# Shaping a nanobody against a CENP-V/GFA domain-containing protein

Let's begin with a tryptophan. It sat in a helix near the end of our target, a CENP-V/GFA domain-containing protein from Cystobacterineae, and its broad ring offered both an oily face and a hydrogen-bond donor.

Here is the target: MPEKNDVIRTATCACGQVELEGRGPPIIHVECFCDDCQEGGRRIEALPNAPSPRGPLGGTDFLLYRKDRLRVSRGESLLSGFKLKDASETRRLVATCCNSGMFMDMGPGPHWYSVYGNRFTGELPPLELRTCTRFKPAGVELPKDVPNHPSFLSVRFMTKLFLAWIPMLLKR

And here is the starting nanobody: QLQLVESGGGLVQAGGSMRLSCAASGSLDYEMMGWHRQAPGKQRELVAAIFGGVAAYDDSVKGRFTISRDNTKNTVYLQMNSLKVEDTAVYYCARATFFYNGPRYWGQGTQVTVSS

This is the structural model for those sequences.
Amino acid sequence: MPEKNDVIRTATCACGQVELEGRGPPIIHVECFCDDCQEGGRRIEALPNAPSPRGPLGGTDFLLYRKDRLRVSRGESLLSGFKLKDASETRRLVATCCNSGMFMDMGPGPHWYSVYGNRFTGELPPLELRTCTRFKPAGVELPKDVPNHPSFLSVRFMTKLFLAWIPMLLKR
Amino acid sequence: QLQLVESGGGLVQAGGSMRLSCAASGSLDYEMMGWHRQAPGKQRELVAAIFGGVAAYDDSVKGRFTISRDNTKNTVYLQMNSLKVEDTAVYYCARATFFYNGPRYWGQGTQVTVSS
């Protein structure tokens, strides 16, 4: 059996003023290389003194949590969101105290938040896959430790999102 | 491709069985598909959903209904057994594209009436 629902993981901004709590296991731990995550990373990195949300391979590490399993436990008023395009529903939430990227809110459609994995202070569940690897930085060679998918079309990823979605839809 | 066409509804006696079909005009690969129903005076509710080989059911139909799909025919089925009067509703096939935040696609619905 995976982790119990009462396990708490904590993600903090670099200065400690903003804190997120994830309850129970995340849906999945993934590293994403998509164009939007590359541009989002660049824009956060351009903020003064911002820690990079991207890892050494140029991907962005995420723990995906159901929206009813993630809360801002401290410093909510310090969070500010930006969009890559005015028409996008996706906001990248930044802790303005230190310019740490904290999580993505993709609007009302998706049932999860994507929390930047490098903001967690404790041990994480293992990485399970890399997605959108066709957009990886030039010259980067990806390890073969987990599946590397060129696009989002991964049965394993989609199945995990589906299974997490069902309890939220079947509530009466 | 935006078409979902339901069929198989009708009148059935309580305790009976019925199979609904939902033909899609395109591939069901990587698609989440579901059956919803709307009883008179009630909100539309999810009854069953399927992705790949994994199915999930509302508690009110577990053990009685089975969702399945045939990707070679781009068709989703709902086998309904041990029908009850409270299963009376318009049944809608739905396609979700949550991964890209695309619009949810619905069929026009098929009436299922369970008589006592």

Numbering ran sequentially along each chain, without an antibody scheme; CDR1, CDR2 and CDR3 are the binder's variable loops. Every structure, and every verdict on whether a mutation helped binding, came from computation rather than measurement.

## Trial 1: R104F

We started in the binder's CDR3, where R104F exchanged a positive charge for an aromatic ring. The starting design had no reliable placement on the target, so the arginine's partners were unknown. The complex bearing R104F was predicted to be looser than the starting one. It too lacked a clear placement, leaving no contacts to explain the loss.

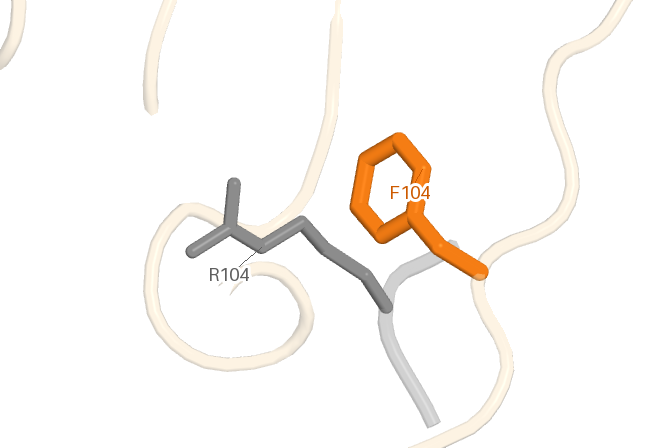
R104F, with the old side chain gray and the new orange; target residues would be blue, but none lay close enough to draw. Only one of the repeated predictions is pictured each time, with dashes for its possible hydrogen bonds; only those that persist from model to model count as bonds in the text.

## Trial 2: Y30M, V54F, F98S

Next came a mutation in each loop, Y30M, V54F and F98S, all at positions without known partners. This variant looked, in the modelling, like a worse binder than the starting design. Its position remained uncertain, and we could not tell which mutation mattered.

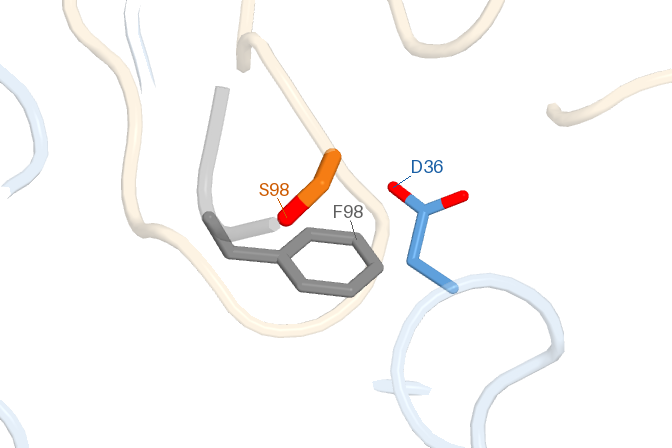
F98S, shown with target D36.

## Trial 3: F99I

F99I replaced a CDR3 ring, whose contacts were unknown, with a branched hydrophobic side chain. Predicted affinity after F99I stood about level with that of the starting design, which we kept. The isoleucine found no lasting contact. Perhaps one oily residue served as well as another in so unsettled a binder.

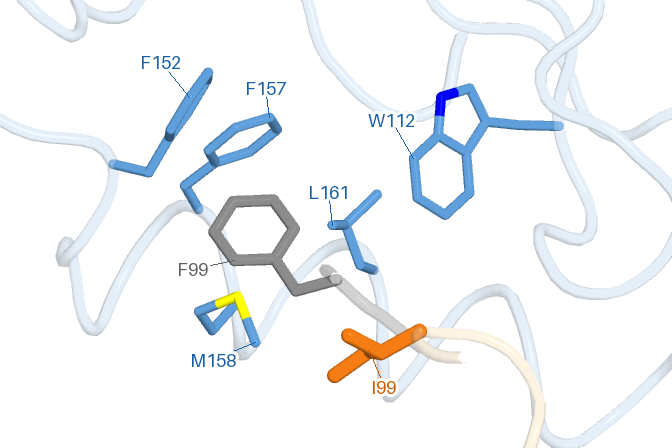
F99I, shown with target W112, F152, F157, M158 and L161.

## Trial 4: F51V, F98L, R104E

F51V in CDR2 and F98L in CDR3 shrank two aromatic residues, while R104E reversed a charge. None of the old residues had assignable contacts. The variant behaved computationally as a compromised binder beside the starting design. Without a dependable pose, the cause stayed open.

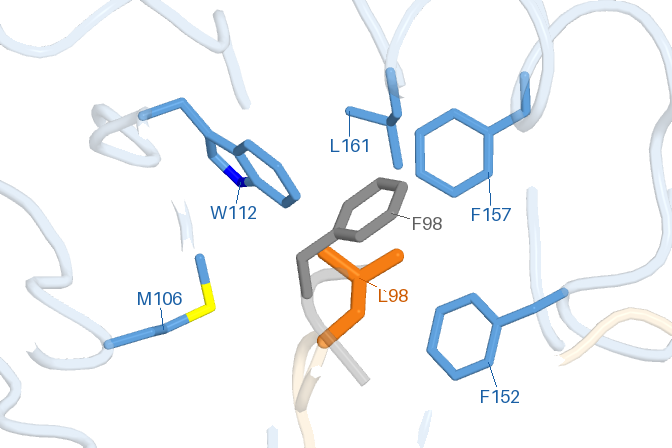
F98L, shown with target M106, W112, F152, F157 and L161.

## Trial 5: E31Y, Y100R, N101S

E31Y removed an acid from CDR1, and Y100R and N101S altered neighbours in CDR3; again, their former partners were unknown. The resulting complex was predicted to be far tighter than the starting one, and this became the best design so far.

Now we had a pose to read. Yet Y31 made no consistent contact, and R100 and S101 only brushed target G109. The packing came from unchanged residues, including binder Y30, M32, F98 and F99. The mutations may have favored a loop shape that presented those side chains, but their own contacts did not explain the gain.

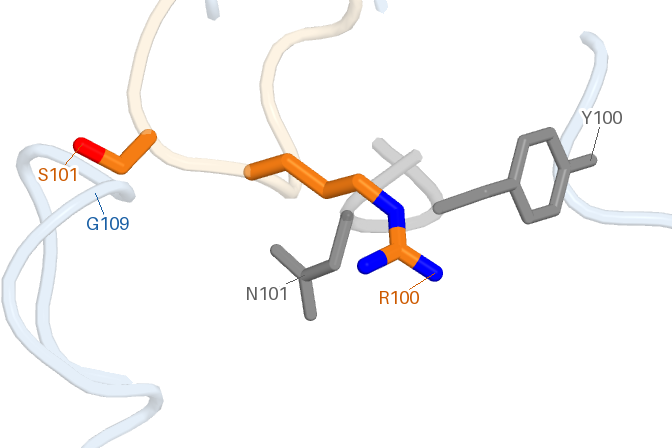
N101S and Y100R, shown with target G109.

## Trial 6: Y30G, M32P, F98L

On that new background came Y30G, M32P and F98L. Binder Y30 had rested on target L153, S154 and V155, M32 on F162 and W165, and F98 on W112, M158, L161 and F162. The modelled variant looked like a far worse binder than the best design so far. It lost its defined pose. Glycine and proline plausibly removed packing and disturbed the CDR1 backbone, though no mutation was isolated.

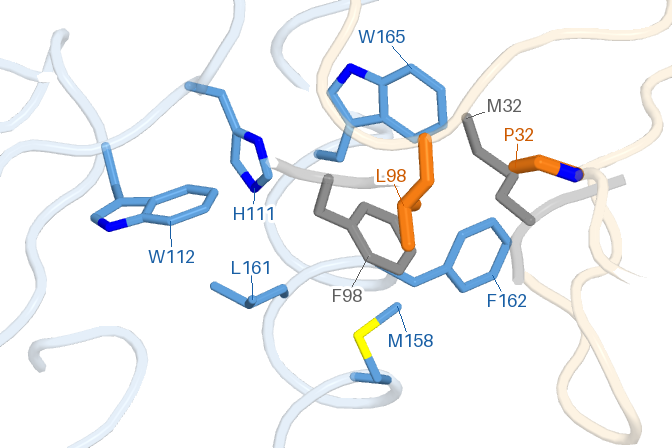
F98L and M32P, shown with target H111, W112, M158, L161, F162 and W165.

## Trial 7: A56F, F98M, F99Y

A56F enlarged a CDR2 residue lying against target I166. F98M and F99Y changed the CDR3 pair that shared target W112, M158 and L161, with F99 also reaching M106, F152 and F157. Computed affinity afterwards stood far below that of the best design so far. No trustworthy pose emerged. Crowding at 56 or a hydroxyl among oily neighbours at 99 could have contributed.

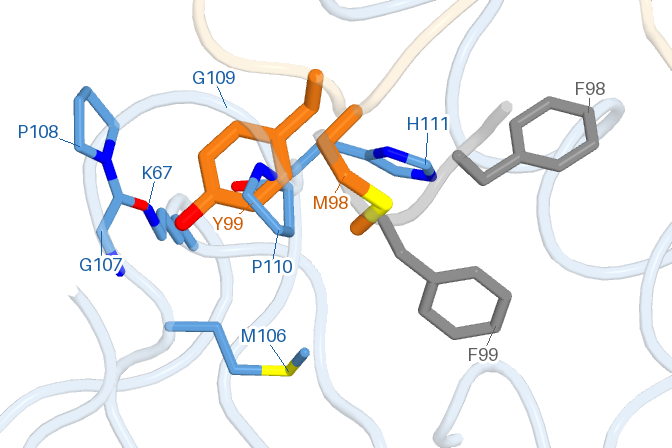
F99Y and F98M overlaid on the earlier pose, with target K67 and M106 through H111.

## Trial 8: D58S, F99S, R100P

Consider D58S, F99S and R100P. Binder D58 had grazed target L170 and R100 had grazed G109, while F99 lay in the hydrophobic patch around F157. The variant behaved as a severely compromised binder in the prediction, compared with the best design so far. It could not be placed reliably. Serine would have left that patch poorly covered, although proline might also have bent CDR3.

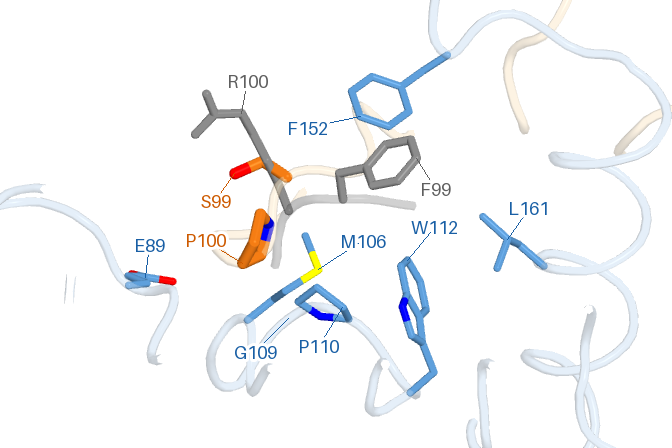
F99S and R100P overlaid on the earlier pose, with target E89, M106, G109, P110, W112, F152 and L161.

## Trial 9: Y30R, M32E, Y57R

Y30R, M32E and Y57R each introduced a charge. Binder Y30 had covered target L153 through V155, M32 had met F162 and W165, and Y57 had skimmed L170. This complex was expected to be far looser than with the best design so far. Its geometry became uncertain. Charged groups are costly to pull out of water, and this largely oily surface probably offered little in return.

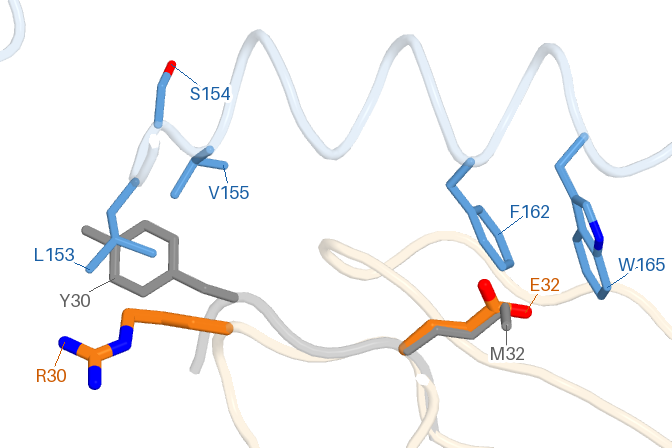
Y30R and M32E overlaid on the earlier pose, with target L153, S154, V155, F162 and W165.

## Trial 10: G52Q, G102R, P103F

G52Q in CDR2, with G102R and P103F in CDR3, enlarged residues that had made no lasting target contact. The variant looked like a far better binder in the modelling, and it replaced the best design so far.

Binder Q52 now lay against target V155, R102 brushed W165, and F103 covered W165, I166 and L169. Elsewhere, binder Y30 traded target S154 for M158, while binder L46 and A49 moved from W165 to I166. Broader coverage of the hydrophobic helical surface was a likely reason, with the credit belonging to the set.

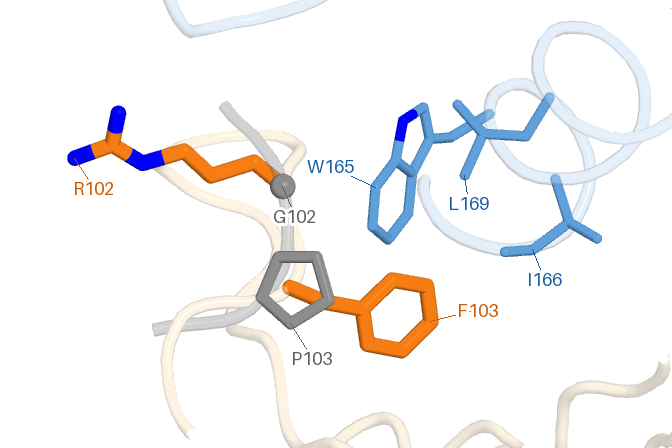
P103F and G102R, shown with target W165, I166 and L169.

## Trial 11: I50V, Y57D, F103M

I50V and Y57D changed CDR2 residues lightly touching target F162 and L170, respectively, and F103M replaced the ring on W165, I166 and L169. Predicted affinity stood far below that of the best design so far.

Binder D57 formed a backbone hydrogen bond to target R172, and F98 gained F162. But M103 held no contact, binder L46 and A49 left target I166, and V54 left L163. The lost packing apparently outweighed the additions.

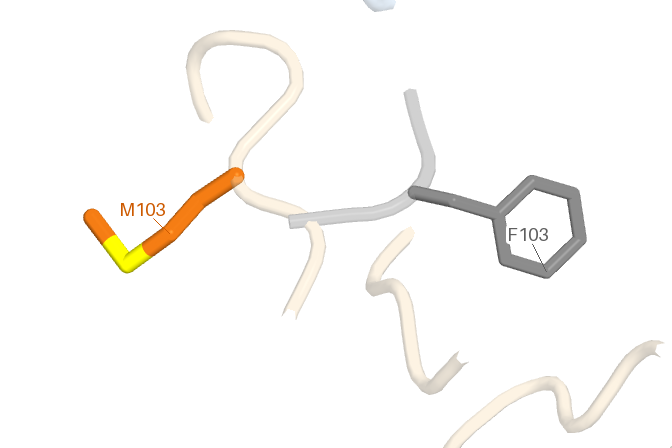
F103M, with no target residue near enough to draw.

## Trial 12: M32E, F98S, S101L

Now take M32E, F98S and S101L. Binder M32 had met target F162 and W165, and F98 had met M158 and L161. S101 had by now settled against target P110, H111 and W165, hydrogen bonding to H111 and, through its backbone, to W165. The variant behaved computationally as a badly compromised binder beside the best design so far. No clear pose survived. The chemistry was probably mismatched both ways, with polar groups facing oily ones and leucine replacing a hydrogen-bonding hydroxyl.

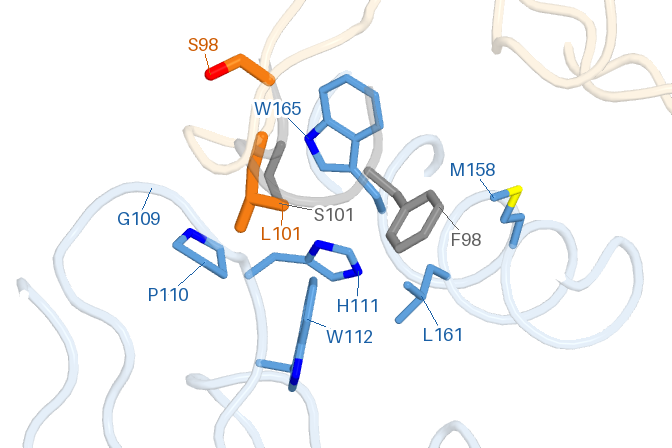
S101L and F98S overlaid on the earlier pose, with target G109 through W112, M158, L161 and W165.

## Trial 13: D58S, R102Y, F103L

D58S and R102Y altered glancing contacts with target L170 and W165, while F103L replaced the ring spanning W165, I166 and L169. The complex was predicted to be looser than with the best design so far.

None of the new side chains held a contact, and the binder shifted. Its L46 and A49 gained target W165, and F98 gained H111, but L46 lost I166 and L170, and Y30 lost M158. Leucine, like methionine, may have been a poor substitute for a flat ring at 103, though neither was tested alone.

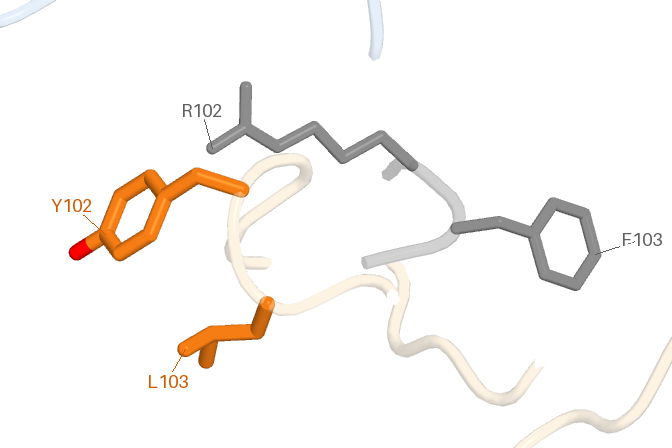
F103L and R102Y, with no target residue near enough to draw.

## Trial 14: Y30N, I50V, F103A

Y30N, I50V and F103A all trimmed side chains. Binder Y30 had covered target L153, V155 and M158, I50 had skimmed F162, and F103 had covered W165, I166 and L169. The modelled variant looked like a far worse binder than the best design so far. It had no dependable placement, plausibly because it had lost aromatic packing at both ends of the helical patch.

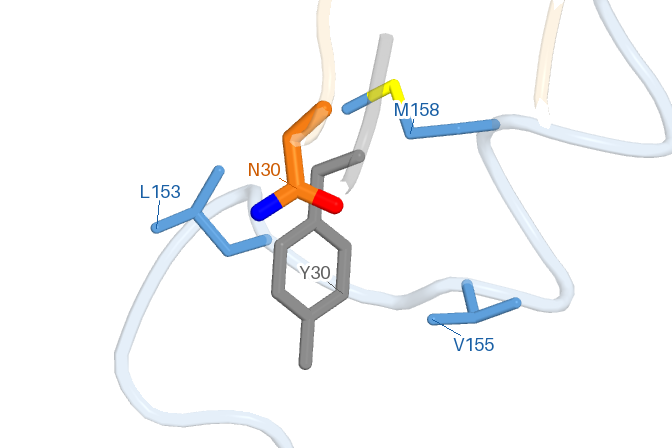
Y30N, shown with target L153, V155 and M158.

## Trial 15: A49G, F51Y, A96S

A49G removed a methyl that had met target F162 and I166. F51Y added a hydroxyl to a ring on M158, T159 and F162, and A96S added another beside W165. Computed affinity stood far below that of the best design so far.

Y51 kept its partners, but G49 only grazed target F162, S96 lost W165, and binder Y30 and F98 both lost M158. The alanines may have supplied a close nonpolar fit, although a penalty from the tyrosine remained possible.

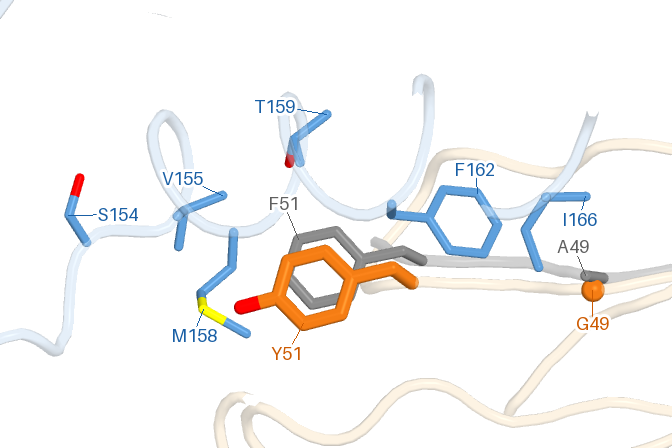
F51Y and A49G, shown with target S154, V155, M158, T159, F162 and I166.

## Trial 16: F98L

F98L, on its own, exchanged the CDR3 ring on target M158 and L161 for a smaller, branched side chain. Variant F98L behaved as an improved binder in the prediction and became the best design so far.

L98 kept those partners and added target F162 and W165, while binder F99 gained M158. Binder L46 and A49 gave up target I166, and V54 gave up L163. Leucine probably fitted the helix more snugly here. Remember that it also appeared in trials 4 and 6, where its companions or the different background may have caused the losses.

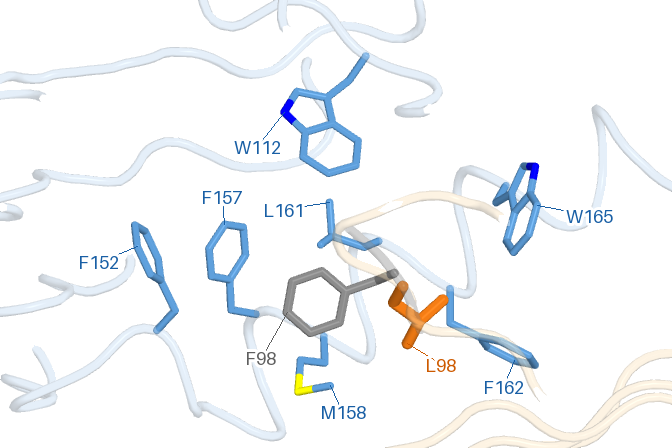
F98L, shown with target W112, F152, F157, M158, L161, F162 and W165.

## Trial 17: F51Y, Q52R, S101P

F51Y and Q52R changed CDR2, where F51 had met target M158, T159 and F162, and Q52 had met V155. S101P replaced the serine that lay against P110, H111 and W165 and hydrogen bonded to H111. The complex was predicted to be far looser than with the best design so far.

Y51 and R52 retained their partners. P101 rested on target G109, P110 and W165, but the bonds to H111 were gone. That loss offered a likely explanation, though F51Y had now figured in both this setback and trial 15.

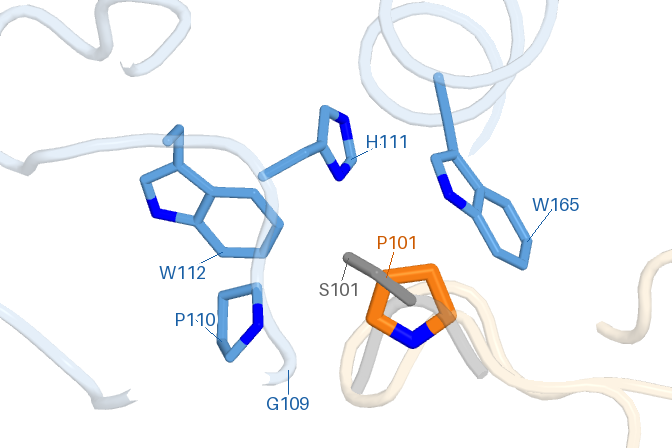
S101P, shown with target G109, P110, H111, W112 and W165.

## What the target wanted

The best design overall came from trial 16 and carried E31Y, G52Q, F98L, Y100R, N101S, G102R and P103F. It was predicted to bind far better than the start, through a confidently modelled interface.

Here is its sequence: QLQLVESGGGLVQAGGSMRLSCAASGSLDYYMMGWHRQAPGKQRELVAAIFQGVAAYDDSVKGRFTISRDNTKNTVYLQMNSLKVEDTAVYYCARATLFRSRFRYWGQGTQVTVSS

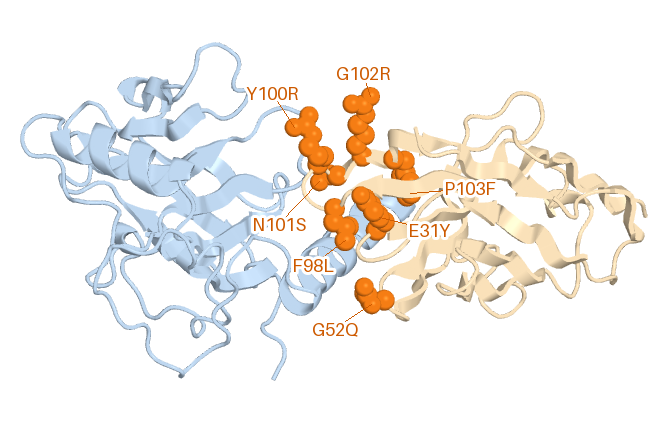
The whole final complex, with the target pale blue, the binder pale orange and side chains differing from the start as orange spheres.

So what should you take away? The predictions favored hydrophobic coverage of the target's helical surface from V155 to L170. Around target W165, they favored binder M32, a small A96, a branched L98 and an aromatic F103. Binder rings at Y30, F51 and F99 surrounded target M158, and Q52 met V155. Binder A49 and V54 rested on target F162, A56 on I166, and framework L46 on L169 and L170. The main polar feature was a small hydroxyl at binder 101, bonding to the side chain and backbone of target H111.

Only leucine at 98 showed its predicted benefit alone; the other preferences were inferred from contacts and grouped mutations. With that caution, the predictions favored avoiding charges at 30 and 32, polar groups at 51, 96, 98 and 99, glycine at 49, extra bulk at 56, and any loss of the serine at 101 or the ring at 103.